The target was the HalOD1 output domain-containing protein from Halostella.

Target sequence: MNCLQSPNETADGDDLVVRIAERVAEADGVDPMALPPLAEVLDADLLERLLDSADTSVSVGFEYHGHTVVVCGEGEIQLK

Starting antibody Fv, with heavy (HC) and light (LC) chains each numbered sequentially: VH: EVQLVQSGAEVKKPGASVKVSCKASGYDIIGHFMYWVRQAPGQGLEWIGEILGSSGKTNFNEKFKSRATLTVDTSTSTAYLELSSLRSEDTAVYYCARDVDLDYWGQGTLVTVSS VL: DIQMTQSPSSLSASVGDRVTITCKASQNIDSYLAWFQQKPGKAPKGLIRSASTLQSGVPSRFSGSGSGTDFTLTISSLQPEDFATYYCQQDYNNVLTFGQGTKVEIK

The two are predicted to dock like this:
């Protein structure tokens, strides 16, 4: 799955965790607050890379609540 | 620099299995996919499947699903493709490639299946 | 499966020529299309991702366009190092398929 360039790409990464939870919650039809925090799902090194990826061209992939999540460069989120 | 270095060429008989390795360096394999693609002599490219380093979750081309196994050893940064019940039409160069964009490729591994 | 059909299967061209290769998907794939270059005995090399985004280090004479079902790779002024086989690739539905390839040869 190719990462798409998004007009909504942001340099601000502090909302990335929230945006991931919102995308997964929407896909599952649940409240984002019902999802486990990403820190409980990802190991510390992967979480750090994910948070750092929001400001870079680096892609990160992981499993979250039954979905394969790909965070493309500059924080674009895709569910695979 | 990112590099994918694959194991050497193999010669197999029909019915055997082969296991091709792909050692990654220059990045952390855990947060990335590894794709496997093959190319029969004089033919185009054919996707086999991929594995996510963080979870081991796989996705396969249906053609290979019953015969292909993908694994990742994160301690050695090495991905593996095992293909069983080999046939002569499995003769091909097998490539590993990184991520959904296939941005880095291994050098390829020739597998020859002949009686 | 989504079939990807490239045209032409081969072409002969001279250095300096403008070369156009097309790729047609059997159904809508949005912009989930990449282009690869492969030289004999070598692994493929990525040129274009997301239909039109140039990969790092790829010369600007390469460009991609299209969305939906019809896609084009253009080489604006063919160079000696561009004689190769070119493949399009889609992954719209988590199933990767490649076009059959287009061989660009010296005239």
């Amino acid at each position: 799955m190719n990462c798409l360039q998004s007009p909504n790409e942001t340099a601000d990464g502090d909302d990335l965790v929230v945006r991931i939870a919102e995308r997964v919650a929407e896909a599952d039809g649940v409240d984002p607050m019902a999802l486990p925090p990403l820190a409980e799902v990802l190991d510390a090194d992967l979480l750090e890379r994910l948070l750092d990826s929001a400001d870079t061209s680096v892609s990160v992939g992981f499993e979250y609540h039954g979905h394969t999540v790909v965070v493309c460069g500059e924080g674009e989120i895709q569910l695979k | 620099e990112v590099q994918l270095v694959q194991s050497g060429a193999e010669v197999k008989k029909p019915g055997a299995s082969v296991k091709v390795s792909c050692k990654a360096s220059g990045y952390d394999i855990i947060g990335h996919f590894m794709y496997w693609v093959r190319q029969a002599p004089g033919q185009g490219l054919e996707w086999i499947g991929e594995i996510l380093g963080s979870s081991g979750k796989t996705n396969f081309n249906e053609k290979f699903k019953s015969r292909a196994t993908l694994t990742v050893d994160t301690s050695t940064s090495t991905a593996y493709l095992e293909l069983s019940s080999l046939r002569s039409e499995d003769t091909a160069v097998y490539y590993c490639a990184r991520d959904v964009d296939l941005d880095y490729w291994g050098q390829g591994t020739l597998v020859t299946v002949s009686s | 499966d989504i079939q990807m059909t490239q045209s032409p299967s081969s072409l002969s061209a001279s250095v300096g020529d403008r070369v156009t290769i097309t790729c047609k998907a059997s159904q809508n794939i949005d912009s989930y299309l990449a282009w690869f270059q492969q030289k004999p005995g070598k692994a493929p090399k990525g040129l274009i991702r997301s239909a039109s985004t140039l990969q790092s280090g790829v010369p600007s004479r390469f460009s991609g366009s299209g969305s939906g079902t019809d896609f084009t790779l253009t080489i604006s002024s063919l160079q000696p190092e561009d004689f190769a086989t070119y493949y399009c690739q889609q992954d719209y539905n988590n199933v990767l398929t490649f076009g059959q390839g287009t061989k660009v040869e010296i005239k």

None of these binders was made or tested, so every structure and outcome is a computed prediction.

## Round 1: LC Leu33

Predicted binding after changing LC leucine 33 to glutamine was on par with the starting design, which remained the working design. Either side chain in this CDR-L1 position only grazed target Asn2.

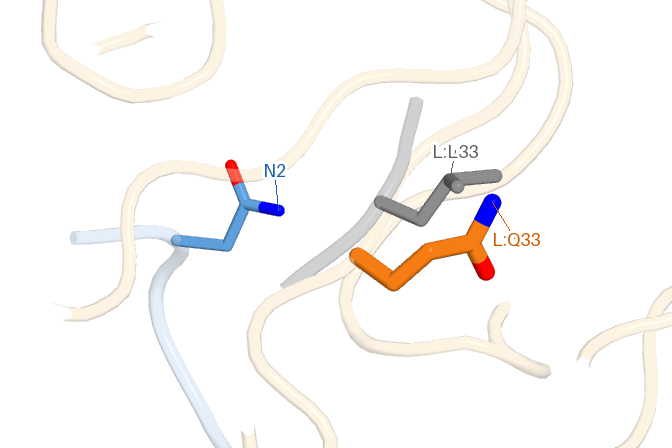
LC leucine 33 to glutamine near target Asn2, with the old side chain gray, the new one orange and the target blue. The close-ups each come from a single predicted structure, whose polar contacts are dashed; some don't hold up in repeat predictions, and the text doesn't count them.

## Round 2: HC Asp28

HC aspartate 28 to glycine, in CDR-H1, was expected to come out level, and was not kept. It cost a salt bridge to target Arg49 and hydrogen bonds elsewhere, suggesting that this charge pair contributed little.

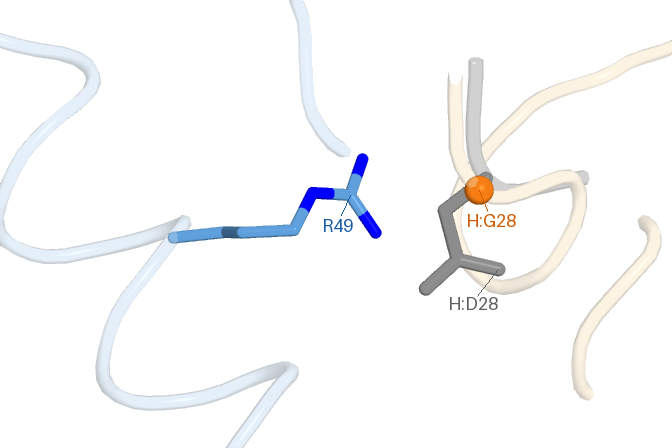
HC aspartate 28 to glycine, beside target Arg49.

## Round 3: HC Leu52

The HC leucine 52 to tryptophan variant was dropped as a far weaker predicted binder. In CDR-H2, leucine had rested against target Gly61, Phe62 and Glu63. The variant could not be placed reliably, perhaps because the indole did not fit against that strand.

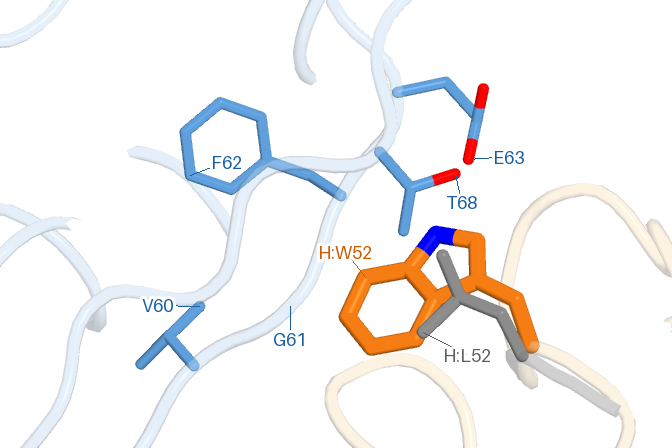
HC leucine 52 to tryptophan, overlaid on the earlier pose with target Gly61, Phe62 and Glu63.

## Round 4: HC Leu52

Modelled with the target, HC leucine 52 to tyrosine seemed to bind far more weakly, and was discarded. Its position on the target was also uncertain. A flat ring apparently could not replace leucine's compact, branched shape.

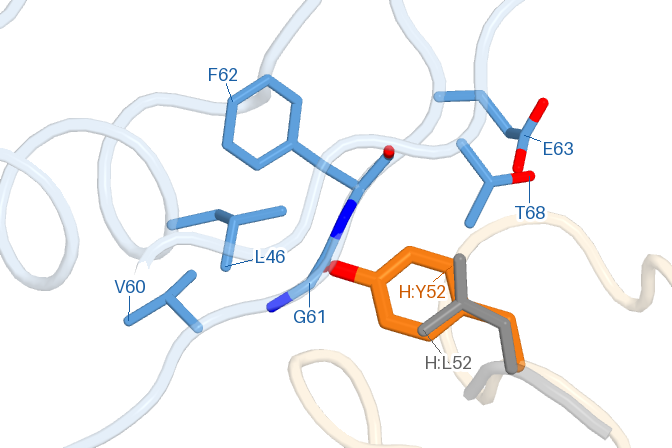
HC leucine 52 to tyrosine, overlaid on the earlier pose with target Gly61, Phe62 and Glu63.

## Round 5: HC Gly31

HC glycine 31 to arginine weakened predicted binding and was set aside. This CDR-H1 glycine had made a backbone-to-backbone hydrogen bond with target Gly61. The variant had no dependable pose, but positive charge may have been unwelcome near target Leu46 and Arg49.

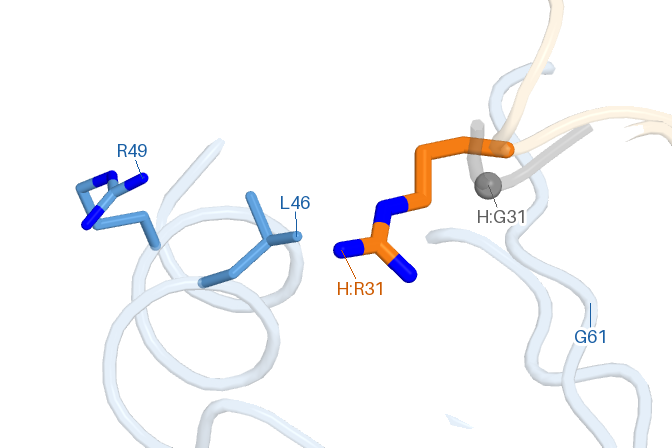
HC glycine 31 to arginine, with target Leu46, Arg49 and Gly61.

## Round 6: HC Gly31

Computed binding after HC glycine 31 to lysine was far worse than the working design's, so glycine stayed. Again no trustworthy arrangement emerged, consistent with a poor setting for a long, positively charged side chain.

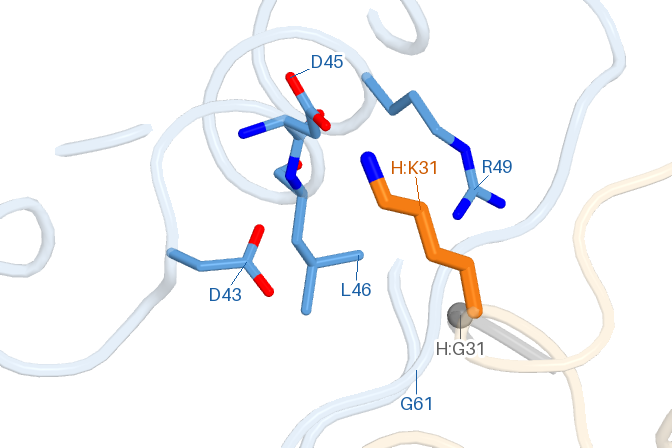
HC glycine 31 to lysine, overlaid on the earlier pose with target Asp45, Leu46, Arg49 and Gly61.

## Round 7: LC Asp91

LC aspartate 91 to arginine was predicted to fall far behind, and was rejected. From CDR-L3, aspartate had hydrogen-bonded to the backbone of target Met1 and Asn2, and to the Asn2 side chain. Arginine, longer and unable to accept those bonds, probably disrupted this hold, and the pose became uncertain.

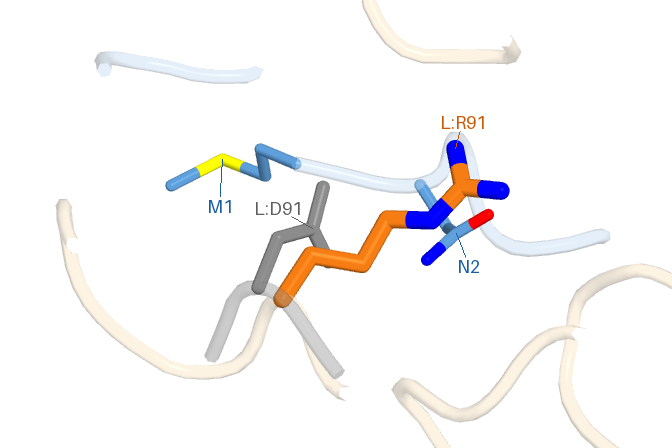
LC aspartate 91 to arginine, overlaid on the earlier pose with target Met1 and Asn2.

## Round 8: LC Tyr92

The LC tyrosine 92 to histidine variant brought no predicted gain or loss, and was not adopted. This CDR-L3 tyrosine had only brushed target Met1, and histidine made no lasting contact, so little seemed to be at stake.

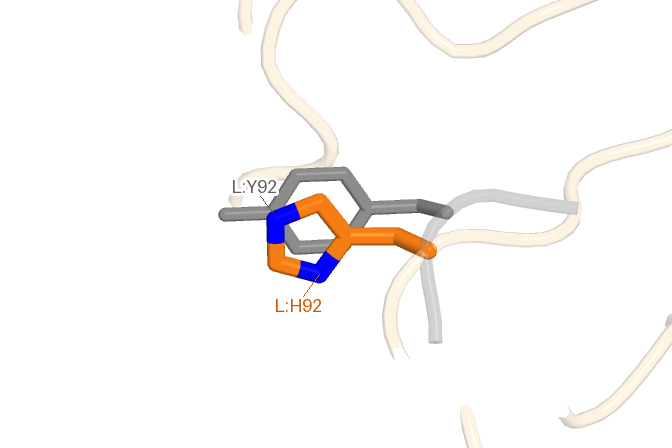
LC tyrosine 92 to histidine, with no target residue close enough to draw.

## Round 9: HC Gly31

In the modelled complex, HC glycine 31 to tryptophan appeared to bind more strongly, and it became the working design. The backbone bond to target Gly61 survived, while the indole settled against target Leu46, Arg49 and Phe62. So there was room here, and a large uncharged ring probably suited this mostly greasy surface better than arginine or lysine had.

Elsewhere, HC His32 gained a hydrogen bond to the target Ser59 backbone, and HC Val100 reached target Val70. The gain came even though HC Ser54 lost its bond to target Gly61 and HC Asp28 approached the like-charged target Asp45.

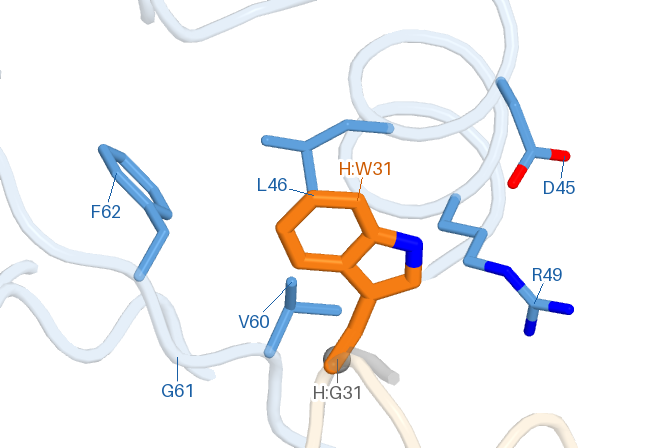
HC glycine 31 to tryptophan, with target Leu46, Arg49, Gly61 and Phe62.

## Round 10: LC Asp91

LC aspartate 91 to valine reduced predicted binding and was not retained. Valine lay against target Asn2 and Leu4 but made none of aspartate's hydrogen bonds, and HC Asp99 lost its bond to target Ser59. Together with arginine, this suggested that the position needed a short hydrogen-bond acceptor.

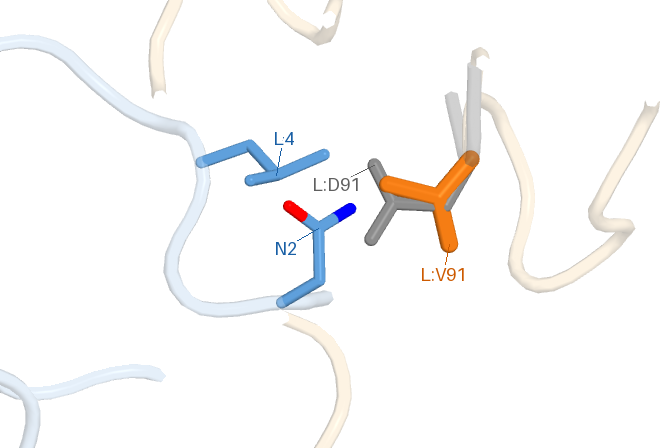
LC aspartate 91 to valine near target Asn2 and Leu4, with the old binder overlaid on the new pose.

## Round 11: LC Ser50

With LC serine 50 to glycine, predicted binding surpassed the working design's, and the edit was carried forward alongside HC Trp31. In CDR-L2, serine had touched target Leu4 and bonded to the Cys3 backbone. Glycine instead used its own backbone to bond with target Asn2, which HC Asp101 now also contacted.

Meanwhile, HC Trp31 traded target Arg49 for Leu42 and Leu50, and HC Asp28 moved away from target Asp45. Removing the side chain may have let the target's N-terminus, and with it the whole interface, settle more comfortably.

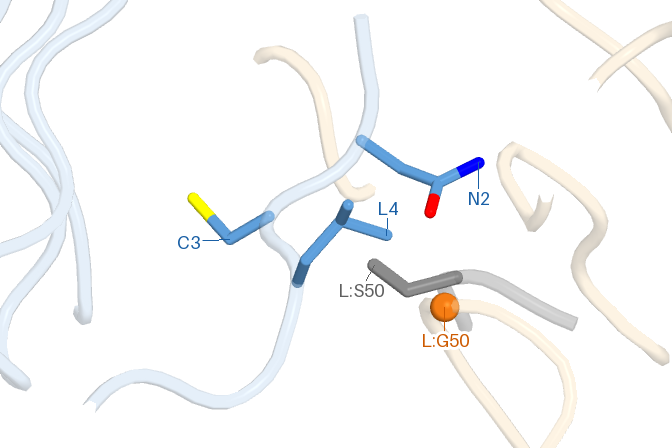
LC serine 50 to glycine, with target Asn2, Cys3 and Leu4.

## Round 12: HC Phe33

HC phenylalanine 33 to glycine was expected to trail by a wide margin, and was abandoned. This CDR-H1 ring had covered target Thr68, Val70 and Lys80. Removing it presumably left a cavity over those strands, and no reliable pose remained.

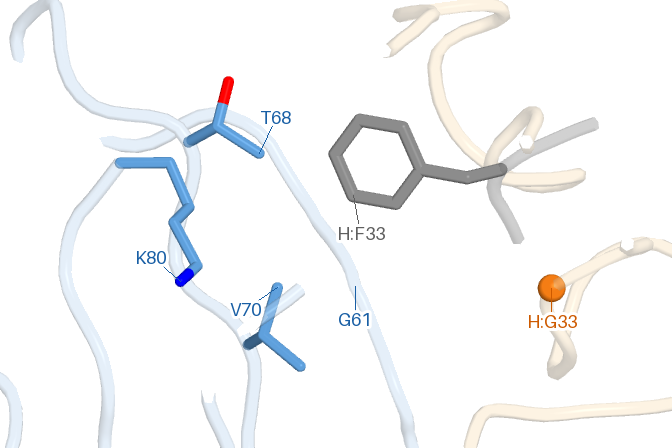
HC phenylalanine 33 to glycine, with target Thr68, Val70 and Lys80.

## Round 13: HC Asp99

The HC aspartate 99 to glutamate variant, in CDR-H3, was predicted to bind far worse and was dropped. Aspartate had only skimmed target Ser59, whereas glutamate hydrogen-bonded to it and leaned on target Val58. But HC Trp31 slipped from target Leu42 and Leu50 back toward Arg49, and HC Asp28 again neared target Asp45. The longer side chain may have bought local contact at the expense of the wider fit.

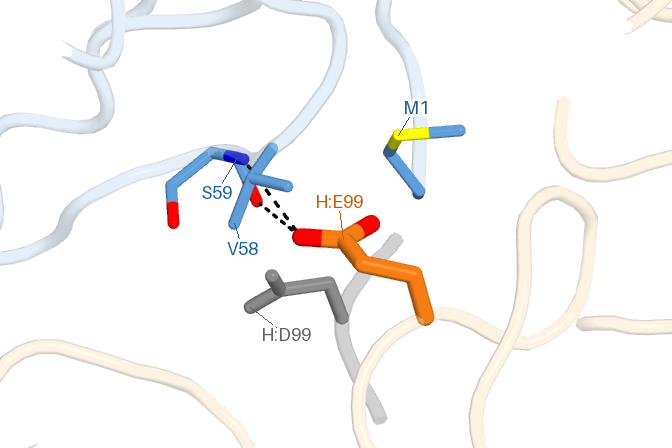
HC aspartate 99 to glutamate near target Val58 and Ser59, with the old binder overlaid on the new pose.

## Round 14: LC Arg49

As modelled, LC arginine 49 to aspartate looked like a weaker binder, so this framework arginine stayed. Aspartate kept a hydrogen bond to the target Cys3 backbone and touched Met1, but forfeited the salt bridge to target Glu74. HC Trp31 also lost target Leu42 and Leu50. Those losses probably outweighed the new light-chain contacts with target Asn2.

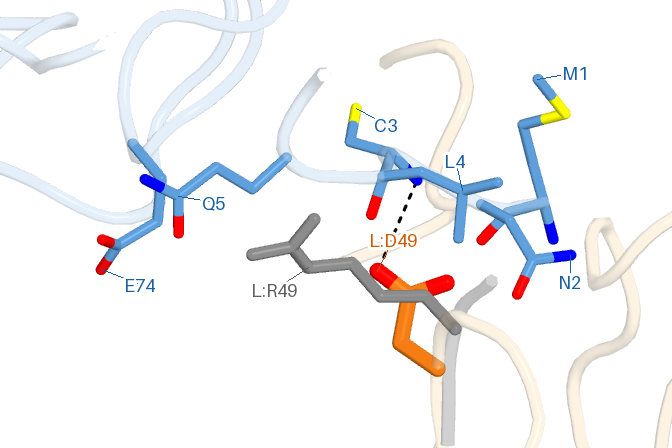
LC arginine 49 to aspartate, with target Met1, Cys3 and Glu74.

## Round 15: HC Ser54

HC serine 54 to threonine, in CDR-H2, lowered predicted binding and was left out. Both residues made only glancing contact with target Gly61 and Phe62, so the contacts did not explain the loss.

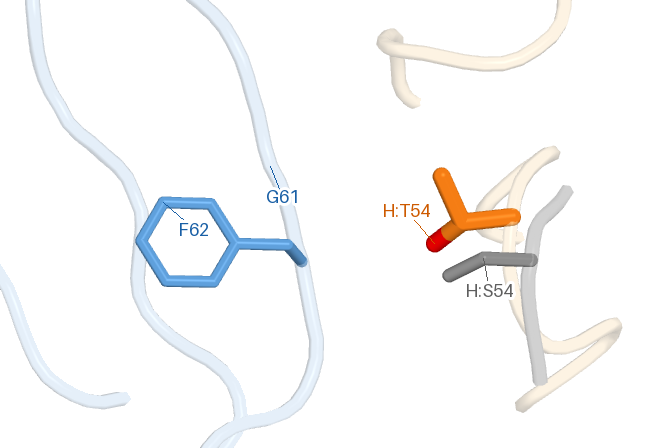
HC serine 54 to threonine, beside target Gly61 and Phe62.

## Round 16: LC Leu33

Computed binding after LC leucine 33 to isoleucine matched the working design's, and leucine was retained. Like leucine and glutamine, isoleucine scarcely reached target Asn2, which probably explained the tolerance here.

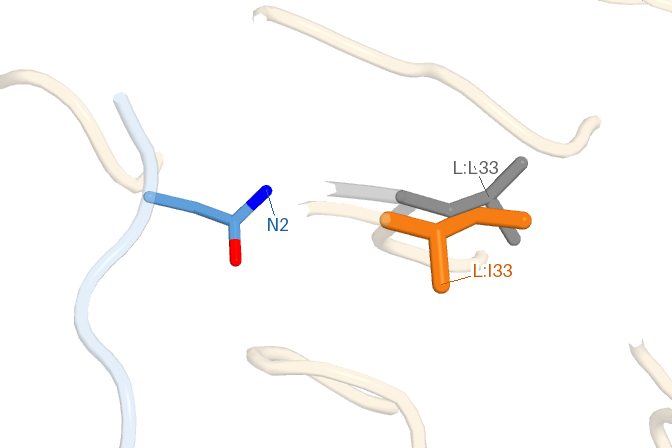
LC leucine 33 to isoleucine, near target Asn2.

## Round 17: HC Leu52

HC leucine 52 to proline was predicted to land far behind, and was rejected. The variant could not be positioned with confidence. Proline has less reach and constrains the backbone, so, like the aromatic rings, it probably failed to reproduce leucine's fit against target Gly61, Phe62 and Glu63.

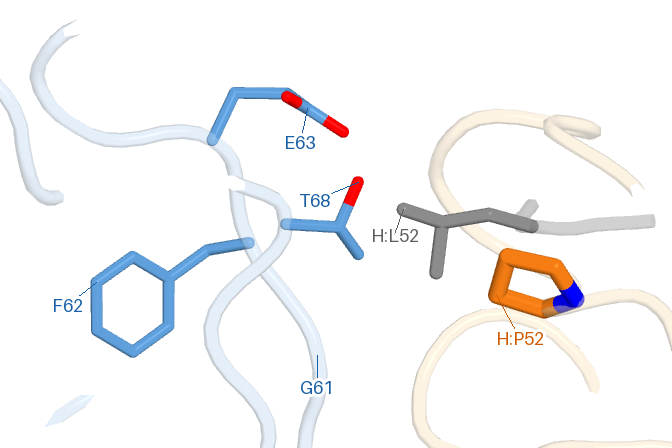
HC leucine 52 to proline, with target Gly61, Phe62 and Glu63.

## What the predictions favored

The best design combined HC glycine 31 to tryptophan with LC serine 50 to glycine. It was predicted to bind far better than the start, with a confidently modelled interface.

Final sequence: VH: EVQLVQSGAEVKKPGASVKVSCKASGYDIIWHFMYWVRQAPGQGLEWIGEILGSSGKTNFNEKFKSRATLTVDTSTSTAYLELSSLRSEDTAVYYCARDVDLDYWGQGTLVTVSS VL: DIQMTQSPSSLSASVGDRVTITCKASQNIDSYLAWFQQKPGKAPKGLIRGASTLQSGVPSRFSGSGSGTDFTLTISSLQPEDFATYYCQQDYNNVLTFGQGTKVEIK

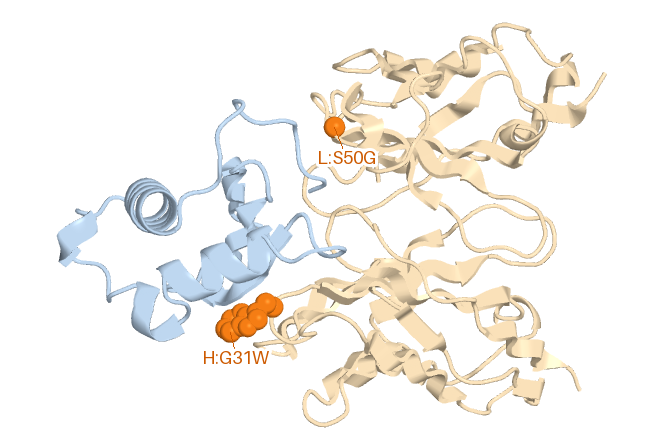
The final complex, with the target pale blue, the binder pale orange and the changed side chains as orange spheres.

On the heavy chain, the predictions favored a large aromatic residue at 31, covering target Leu42, Leu46, Leu50 and Phe62 while its backbone bonded to Gly61. They also favored leucine at HC 52 against that same strand, and phenylalanine at HC 33 over target Thr68, Val70 and Lys80.

On the light chain, they favored a close, polar hold on the target's N-terminus: aspartate at 91 and glycine at 50 bonding to Asn2, and arginine at 49 linking Cys3 and Glu74. LC 33, LC 92 and HC 28 tolerated the edits tried.

The changes to avoid, by these predictions, were positive charge at HC 31, aromatics or proline at HC 52, stripping the ring from HC 33, replacing LC Asp91 with arginine or valine, and reversing the charge at LC 49. Even an extra carbon at HC Asp99 or HC Ser54 was disfavored.